Designing a minibinder against a GntR-type helix-turn-helix protein

The target was an HTH gntR-type domain-containing protein from Alphaproteobacteria, possibly a single domain of it, and the binder was a 68-residue minibinder.

Target sequence: MRQRDPFGMAMASLRTALEEGLAPGQHLSVADIAASLKLSTSPVREALSRLCGEGLIEDRRGLGYFTRAAPFEDIIGLLDLEAAHVRLAARDGLVPGPHDAANAVVDLWILEVVARCENQPLVESLVRVRRRLGPLRRLGEALLDEDTPQSDDRLDAYYTRWRVAAGRLAAHVRRLDPDLSEYTRNIV

Starting design: MDLIAFFKEKLEEGKESIREIIHNFAFYLLKEIKKLKENGDKNPLKKFDEYFDQFEKALKEHLEKKKQ

In silico complex, binder last:
């Protein structure tokens, strides 16, 4: 007799939905998710709590769970953090990384670095950073400019290209954001 | 979809914060630009910037009306 893993099913379904790019600030109803997955509410609530603890969704007290606001203010910082993790993982000599191909090859190489890295705290941290970037990375490909500065360091070229794309997006959002009004900047 | 008209309506409805509307506009604009790029559009980045300029104009008009 085989038993299902209701918590694992809820986690897998929710991770897939988050990777597909649910809109920012979307309510995640425990009852609706449980009904959709044909699970009780307990394993769903536990999965949402775990994802909240991982920083992938937020708990708005009195209102329930929501997808996080898009990380537009943090996107450049998250990219810099990802780059630092990848360089540390690669420099441990766990994966000899030929960087002799296009940026698409760098993406595959990063996945291999993650798969072979034996530093578990580093892997866990890197995976969380990449998950926070996930939807914006997938959509942000539309902003990648084909003319990126050339570099012998293919990893540097990869992140420079993404940083330019992310910077374009962040500049527009920052320009429009009313929370940056002059009087609120002066409050300590 | 006419993103500018859609988000102008969201501003007038007042059911979401201005910050939420700006972030959702950016998110759905990225979806639109990705589709245009995949369909061979010549200037997807220029259109990206133009959409933000149009939305900025609509947002400023909305905020000015709110002051009055």
């Amino acid at each position: 007799m085989r038993q299902r893993d209701p918590f694992g099913m809820a986690m897998a379904s929710l991770r897939t939905a988050l990777e597909e790019g649910l809109a920012p600030g979307q309510h995640l109803s425990v009852a609706d998710i449980a009904a959709s997955l044909k699970l009780s509410t307990s394993p769903v609530r536990e999965a949402l709590s775990r994802l909240c603890g991982e920083g992938l969704i937020e708990d708005r007290r009195g209102l329930g769970y929501f997808t996080r606001a898009a990380p537009f203010e943090d996107i450049i910082g998250l990219l810099d953090l990802e780059a630092a993790h990848v360089r540390l993982a690669a420099r441990d000599g766990l994966v000899p990384g030929p960087h002799d191909a296009a940026n698409a090859v760098v993406d595959l190489w990063i996945l291999e670095v993650v798969a072979r890295c034996e530093n578990q705290p580093l892997v866990e941290s890197l995976v969380r950073v990449r998950r926070r970037l996930g939807p914006l990375r997938r959509l942000g490909e539309a902003l990648l400019d084909e003319d990126t500065p050339q570099s012998d360091d293919r990893l540097d070229a990869y992140y420079t290209r993404w940083r330019v794309a992310a910077g374009r997006l962040a500049a527009h959002v920052r320009r429009l954001d009313p929370d940056l009004s002059e009087y609120t900047r002066n409050i300590v | 979809m006419d993103l500018i008209a859609f988000f102008k309506e969201k501003l007038e409805e007042g059911k979401e914060s201005i910050r939420e509307i700006i972030h959702n506009f950016a998110f759905y604009l990225l979806k639109e630009i990705k589709k245009l790029k995949e369909n061979g559009d010549k200037n997807p980045l220029k259109k990206f910037d133009e959409y933000f300029d149009q939305f900025e104009k609509a947002l400023k008009e909305h905020l000015e009306k709110k002051k009055q």

The site on the target was largely helical. Leu139, Leu143, Leu169, Val173 and Leu176 formed a nonpolar surface together with the loop residue Phe72, while Glu73, Arg168, Arg175 and Asp177 offered charges. The binder met this surface, and the target loop from Gly21 to Pro24, with its helices 2 and 3. All structures here were computed rather than measured, so every effect on binding is a prediction.

1. F52W enlarged a ring on binder helix 3 that had rested against target Leu169, His172 and Leu176. In summary, the prediction was a neutral change, and the starting design stayed. The tryptophan still touched His172 and Leu176 but traded Leu169 for Val173, and binder Asp53 lost its salt bridge to target Arg175. There seemed to be room for a larger ring, but no net benefit.

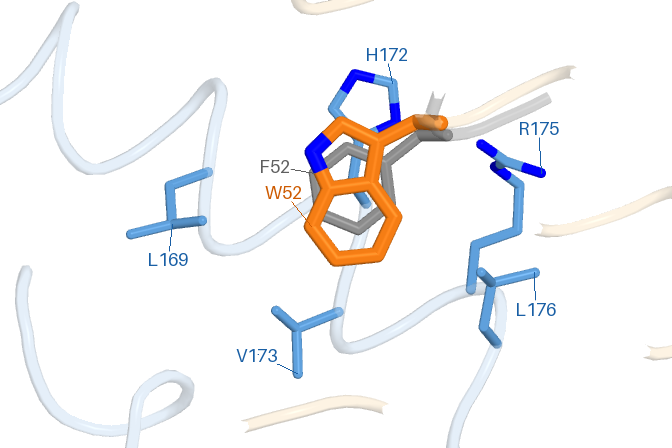
F52W is shown with the old side chain in gray, the new one in orange, and target Leu169, His172, Val173, Arg175 and Leu176 in blue. The close-ups each come from a single predicted structure, whose polar contacts are dashed; the discussion ignores those that don't recur across predictions.

2. F27A removed a ring on binder helix 2 that had contacted target Gly21, Ala23, Pro24 and Leu139. By the model's reckoning, this variant was a weaker binder than the starting design, and it was dropped. Alanine only grazed Leu139, probably because a methyl group could not span the gap between the target's loop and helix.

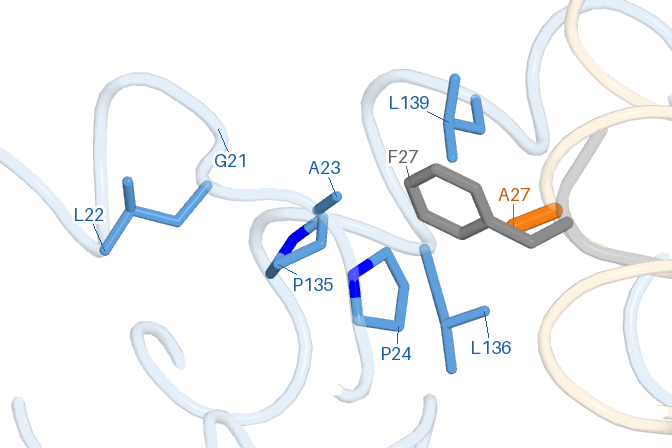
F27A is shown with the target's Gly21 to Pro24 loop and Leu139.

3. F27I and L30M together replaced that same ring and a nearby binder leucine, which had lain against target Leu139 and Leu143. With both mutations, the binder was predicted to grip the target worse, and neither was kept. The binder shifted: Ile27 left the loop for target Pro135 and Leu136, which Met30 also touched, along with Arg138 and Leu139. Losing the loop contact was a plausible cause, though the two effects could not be separated.

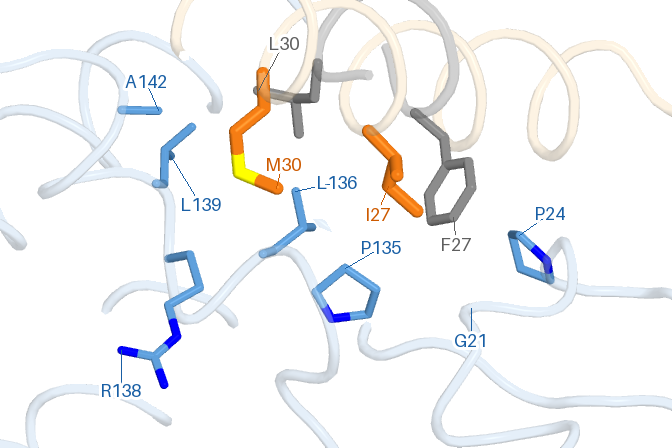
F27I and L30M are shown with target Gly21, Pro24, Pro135, Leu136, Arg138 and Leu139.

4. F48Y added a hydroxyl to a binder helix 3 ring seated among target Leu143, Arg168, Leu169 and His172. Here the mutation lowered predicted binding and was set aside. The tyrosine formed a hydrogen bond to His172 but left Leu169, and binder Asp49 lost its own hold on His172. The new bond apparently just replaced an existing one, at the cost of nonpolar packing.

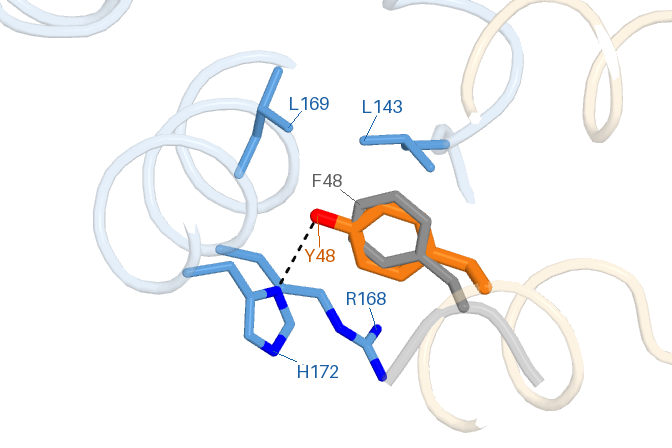
F48Y is shown among target Leu143, Arg168, Leu169 and His172.

5. E16L, in a binder loop, and P44V, in helix 3, changed residues that had no lasting contact with the target. In the prediction, this variant performed better than the starting design and became the best design so far. Leu16 still made no stable contact, Val44 brushed target Ala142, and binder Phe27 picked up target Leu22. These small changes hardly explained the gain. An effect on the binder's own fold was possible, but neither mutation could be credited alone.

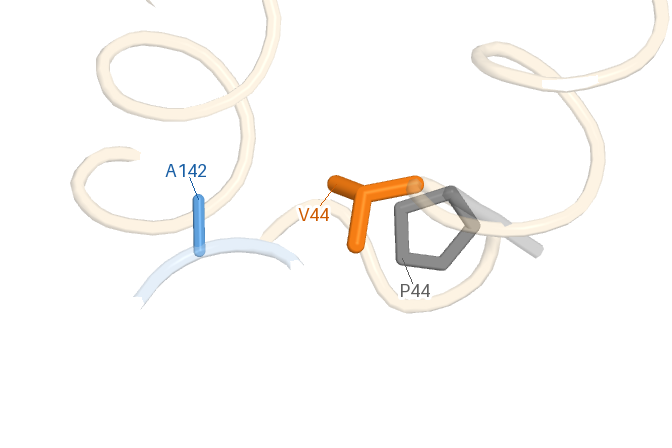
P44V is shown beside target Ala142.

6. E56P replaced a binder helix 3 glutamate that had formed a salt bridge with target Arg175 and leaned on Leu176. Had it been adopted, the target would have been held far more weakly, according to the model. Proline kept the Leu176 contact but lost the salt bridge, while binder His23 gained a hydrogen bond to the backbone of target Ala70. Proline lacks the backbone NH that helices rely on, so distortion of the helix may have compounded the loss of charge.

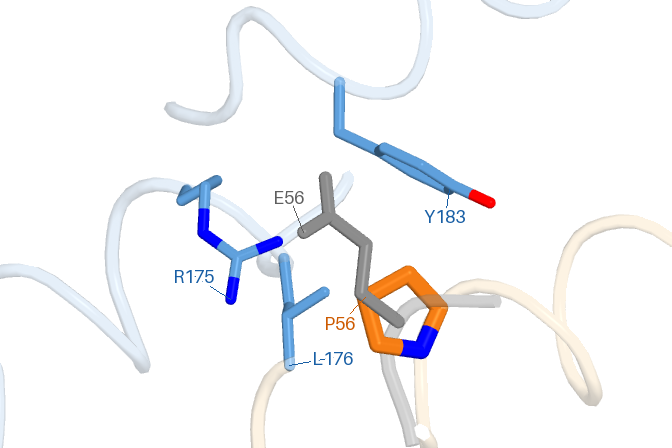
E56P is shown with target Arg175, Leu176 and Tyr183.

7. L30I moved the branch point of the binder helix 2 side chain that touched target Leu139 and Leu143. The computed result amounted to a neutral change, and leucine stayed. Isoleucine held both partners and reached target Leu169, while binder Ile22 lost target Val173. A similar volume of hydrocarbon seemed to do much the same job.

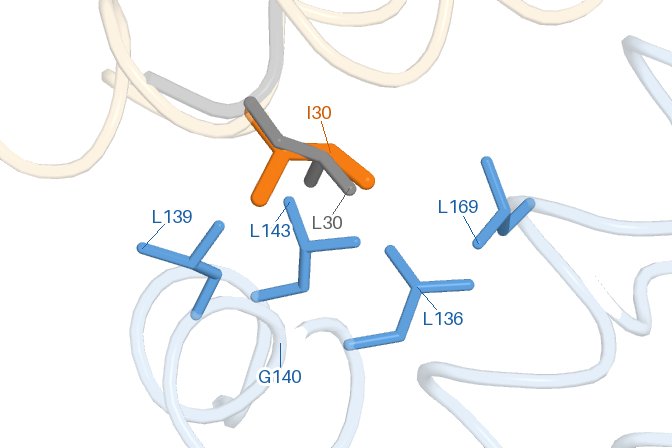
L30I is shown with target Leu139, Leu143 and Leu169.

8. A26V enlarged a small residue on binder helix 2 that sat against target Phe72. By the model's reckoning, the variant bound as well as the best design so far, which remained in place. Valine kept Phe72 and added target Leu169. Binder Phe52 also met Leu169, and binder His23 met target Ala69. Extra contacts alone were evidently no guarantee of a better design.

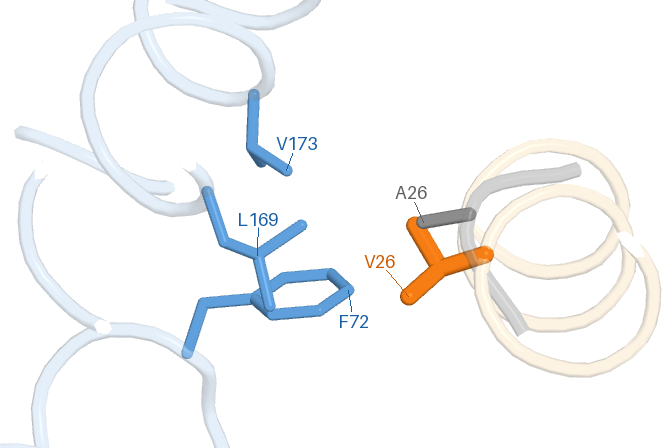
A26V is shown with target Phe72, Leu169 and Val173.

9. I33L and L59A altered lightly engaged binder residues: Ile33 on helix 2 had skimmed target Ala142 and Leu143, and Leu59 on helix 3 had skimmed target Leu176. With this pair, the modelled grip worsened, and both were discarded. Leu33 and Ala59 made only faint contact with Ala142 and Leu176, respectively. Some packing was gained elsewhere, but binder Lys37 lost a hydrogen bond to the Ala142 backbone. The contacts gave no clear explanation, though poorer packing within the binder was conceivable.

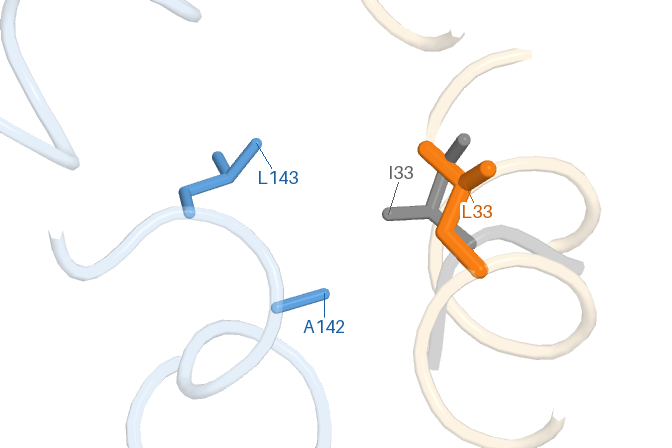
I33L is shown beside target Ala142 and Leu143.

10. F48W put a larger ring at the binder position surrounded by target Leu143, Arg168, Leu169 and His172. Here predicted binding held steady, and phenylalanine was retained. Tryptophan preserved all those contacts and made a hydrogen bond to the Arg168 backbone. Among other changes, binder Asp49 lost its salt bridge to Arg168, while binder Arg19 and His23 gained contact with target Ala70. Unlike tyrosine, tryptophan stayed on Leu169, which may be why it was tolerated.

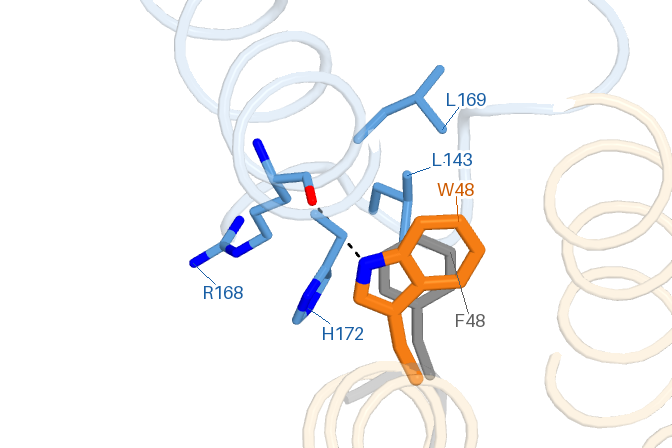
F48W is shown among target Leu143, Arg168, Leu169 and His172.

11. K31W replaced a binder helix 2 lysine that had lain along target Leu139 and donated a hydrogen bond to the backbone of target Gly21. Against the target, the variant was predicted to perform worse than the best design so far, and it was dropped. Tryptophan kept only Leu139, and binder Phe27 exchanged target Gly21, Leu22 and Ala23 for Ala69 and Phe72. The bulky indole may have displaced its neighbour from that part of the loop.

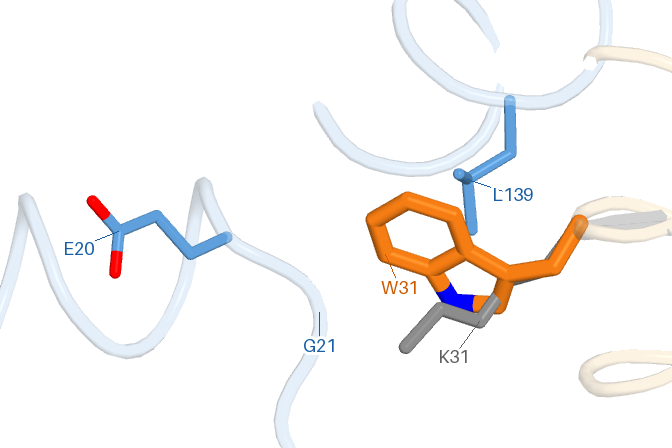
K31W is shown with target Glu20, Gly21 and Leu139.

12. K37Y replaced another binder helix 2 lysine, which had touched target Ala142 and made hydrogen bonds to the backbones of Glu141 and Ala142. With it, the target was expected to be held more tightly, and this variant became the best design so far. Tyrosine gave up those bonds and lay against both residues. Farther away, binder His23 gained packing with target Ala70 and Pro71 and a hydrogen bond to the Phe72 backbone, although binder Arg19 lost its salt bridge to target Asp177. A flat ring may have covered this edge better than flexible lysine, helping the whole helix settle.

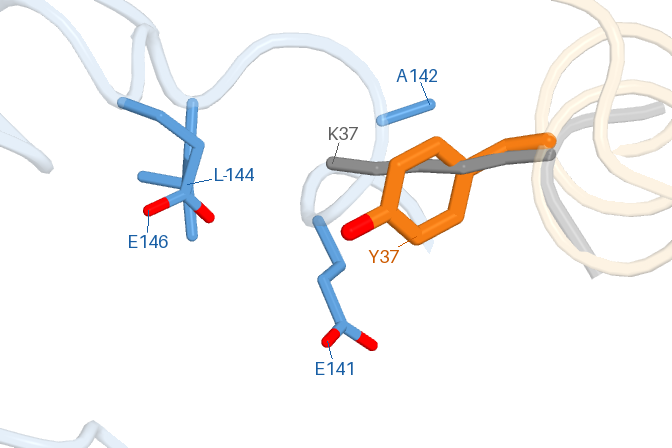
K37Y is shown with target Glu141, Ala142, Leu144 and Glu146.

13. Y37W enlarged the new ring beside target Glu141 and Ala142, while L45I changed a binder helix 3 leucine touching target Leu143 and Arg168. Overall, the predicted change was neutral, and neither mutation was carried forward. Both replacements kept their partners, and Ile45 also reached target Glu146. Conserving aromatic and aliphatic character seemed sufficient, although opposing effects could have cancelled.

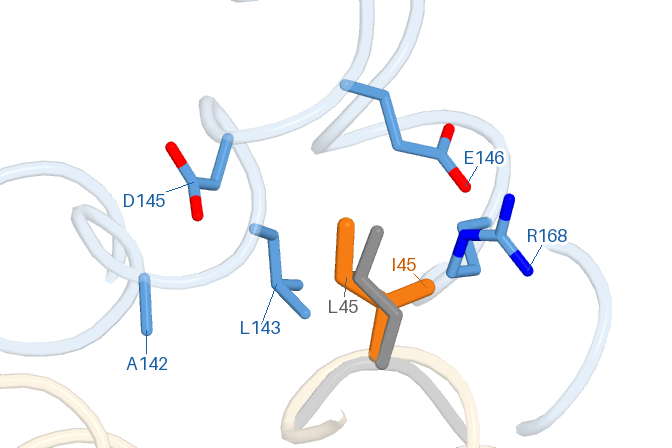
L45I is shown with target Leu143, Glu146 and Arg168.

14. L30G removed the binder side chain that by then contacted target Phe72, Leu139 and Leu143. The model judged this variant a far weaker binder than the best design so far, and it was rejected. Glycine scarcely reached Leu139, binder His23 lost its hydrogen bond to Phe72, and binder Ile18 left target Pro178. The mutation probably opened a cavity in the nonpolar interface, and glycine's flexibility may also have loosened helix 2.

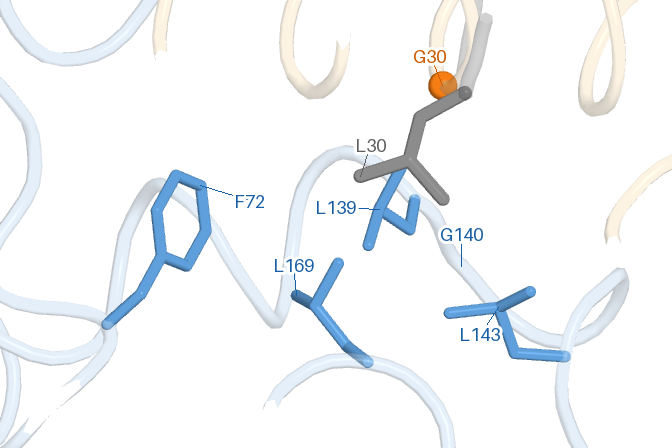
L30G is shown with target Phe72, Leu139, Leu143 and Leu169.

15. L30R put a charge on the binder position facing target Phe72, Leu139 and Leu143, and K31E reversed the charge of its neighbour, which also touched Leu139. With these mutations, the predicted grip was far worse, and both were discarded. No reliable bound arrangement emerged, so new contacts could not be described. Burying arginine among nonpolar residues was a likely penalty, but the glutamate may have contributed.

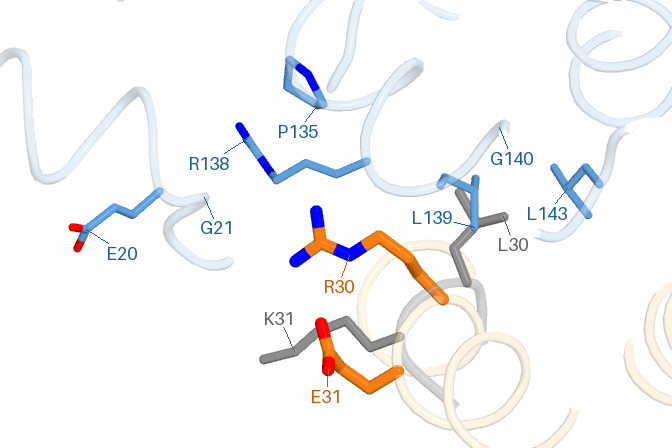
L30R and K31E are shown with target Glu20, Gly21, Arg138, Leu139 and Leu143.

16. F48Y returned, now in a binder carrying E16L, P44V and K37Y, where Phe48 still touched target Leu143, Arg168, Leu169 and His172. Here too it lowered computed binding and was not kept. The tyrosine bonded to the Arg168 backbone this time and again lost Leu169, while binder Asp49 and Asp53 lost their salt bridges. The repeated departure from Leu169 suggested that a hydroxyl at the ring's tip suited this pocket poorly.

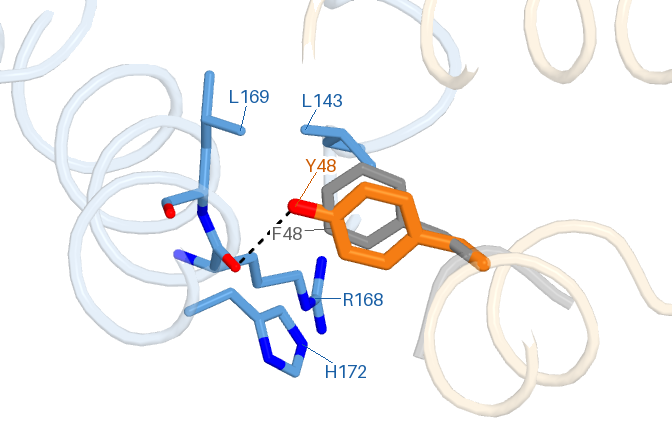
F48Y is shown with target Leu143, Arg168, Leu169 and His172.

17. D53A removed the binder helix 3 carboxylate that paired with target Arg175. Had it been adopted, the target would have been held about equally tightly in the model, so aspartate stayed. Alanine made no persistent contact, and binder Tyr37 lost touch with target Glu141. The salt bridge appeared dispensable, perhaps because binder Glu56 also paired with Arg175.

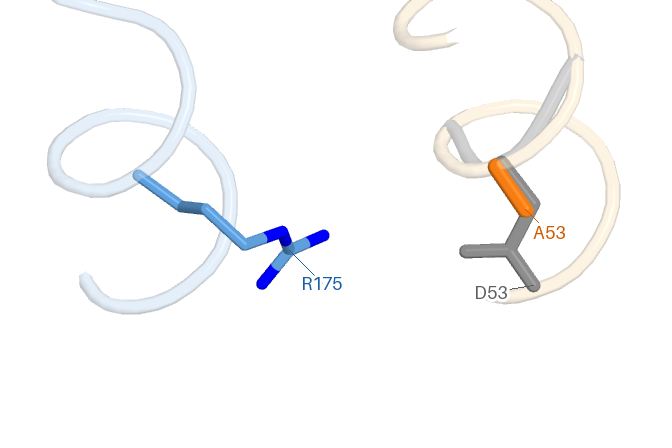
D53A is shown beside target Arg175.

The best design overall was variant 12, carrying E16L, P44V and K37Y. It was predicted to bind far better than the starting design, and its interface was modelled with confidence.

Final design: MDLIAFFKEKLEEGKLSIREIIHNFAFYLLKEIKKLYENGDKNVLKKFDEYFDQFEKALKEHLEKKKQ

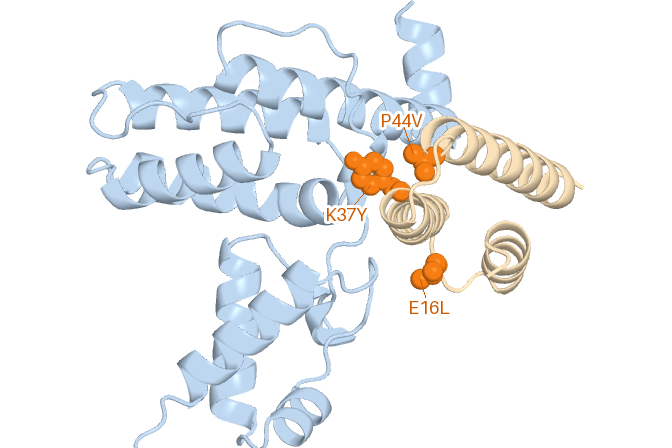
The final complex is shown with the target in pale blue, the binder in pale orange, and the side chains from E16L, P44V and K37Y as orange spheres.

The predictions favored a binder that covered the target's nonpolar surface with fitting hydrophobic side chains. Binder position 30 called for leucine or isoleucine against target Leu139 and Leu143. Position 27 did best with phenylalanine linking Leu139 to the target's Gly21 to Pro24 loop, and position 48 with phenylalanine or tryptophan reaching target Leu169. Position 52 accepted either of those rings, and position 26 accepted alanine or valine.

Around that centre, the predictions favored an aromatic ring at binder position 37 over target Glu141 and Ala142, along with binder Leu16 and Val44, which were tested only as a pair. Acidic residues on helix 3 complemented target Arg168 and Arg175, though binder Asp53 could be spared. The changes to avoid most were glycine at position 30, proline at 56 and the charged pair L30R and K31E. Smaller predicted penalties came with alanine at 27, tryptophan at 31, tyrosine at 48, and the pairs F27I with L30M and I33L with L59A.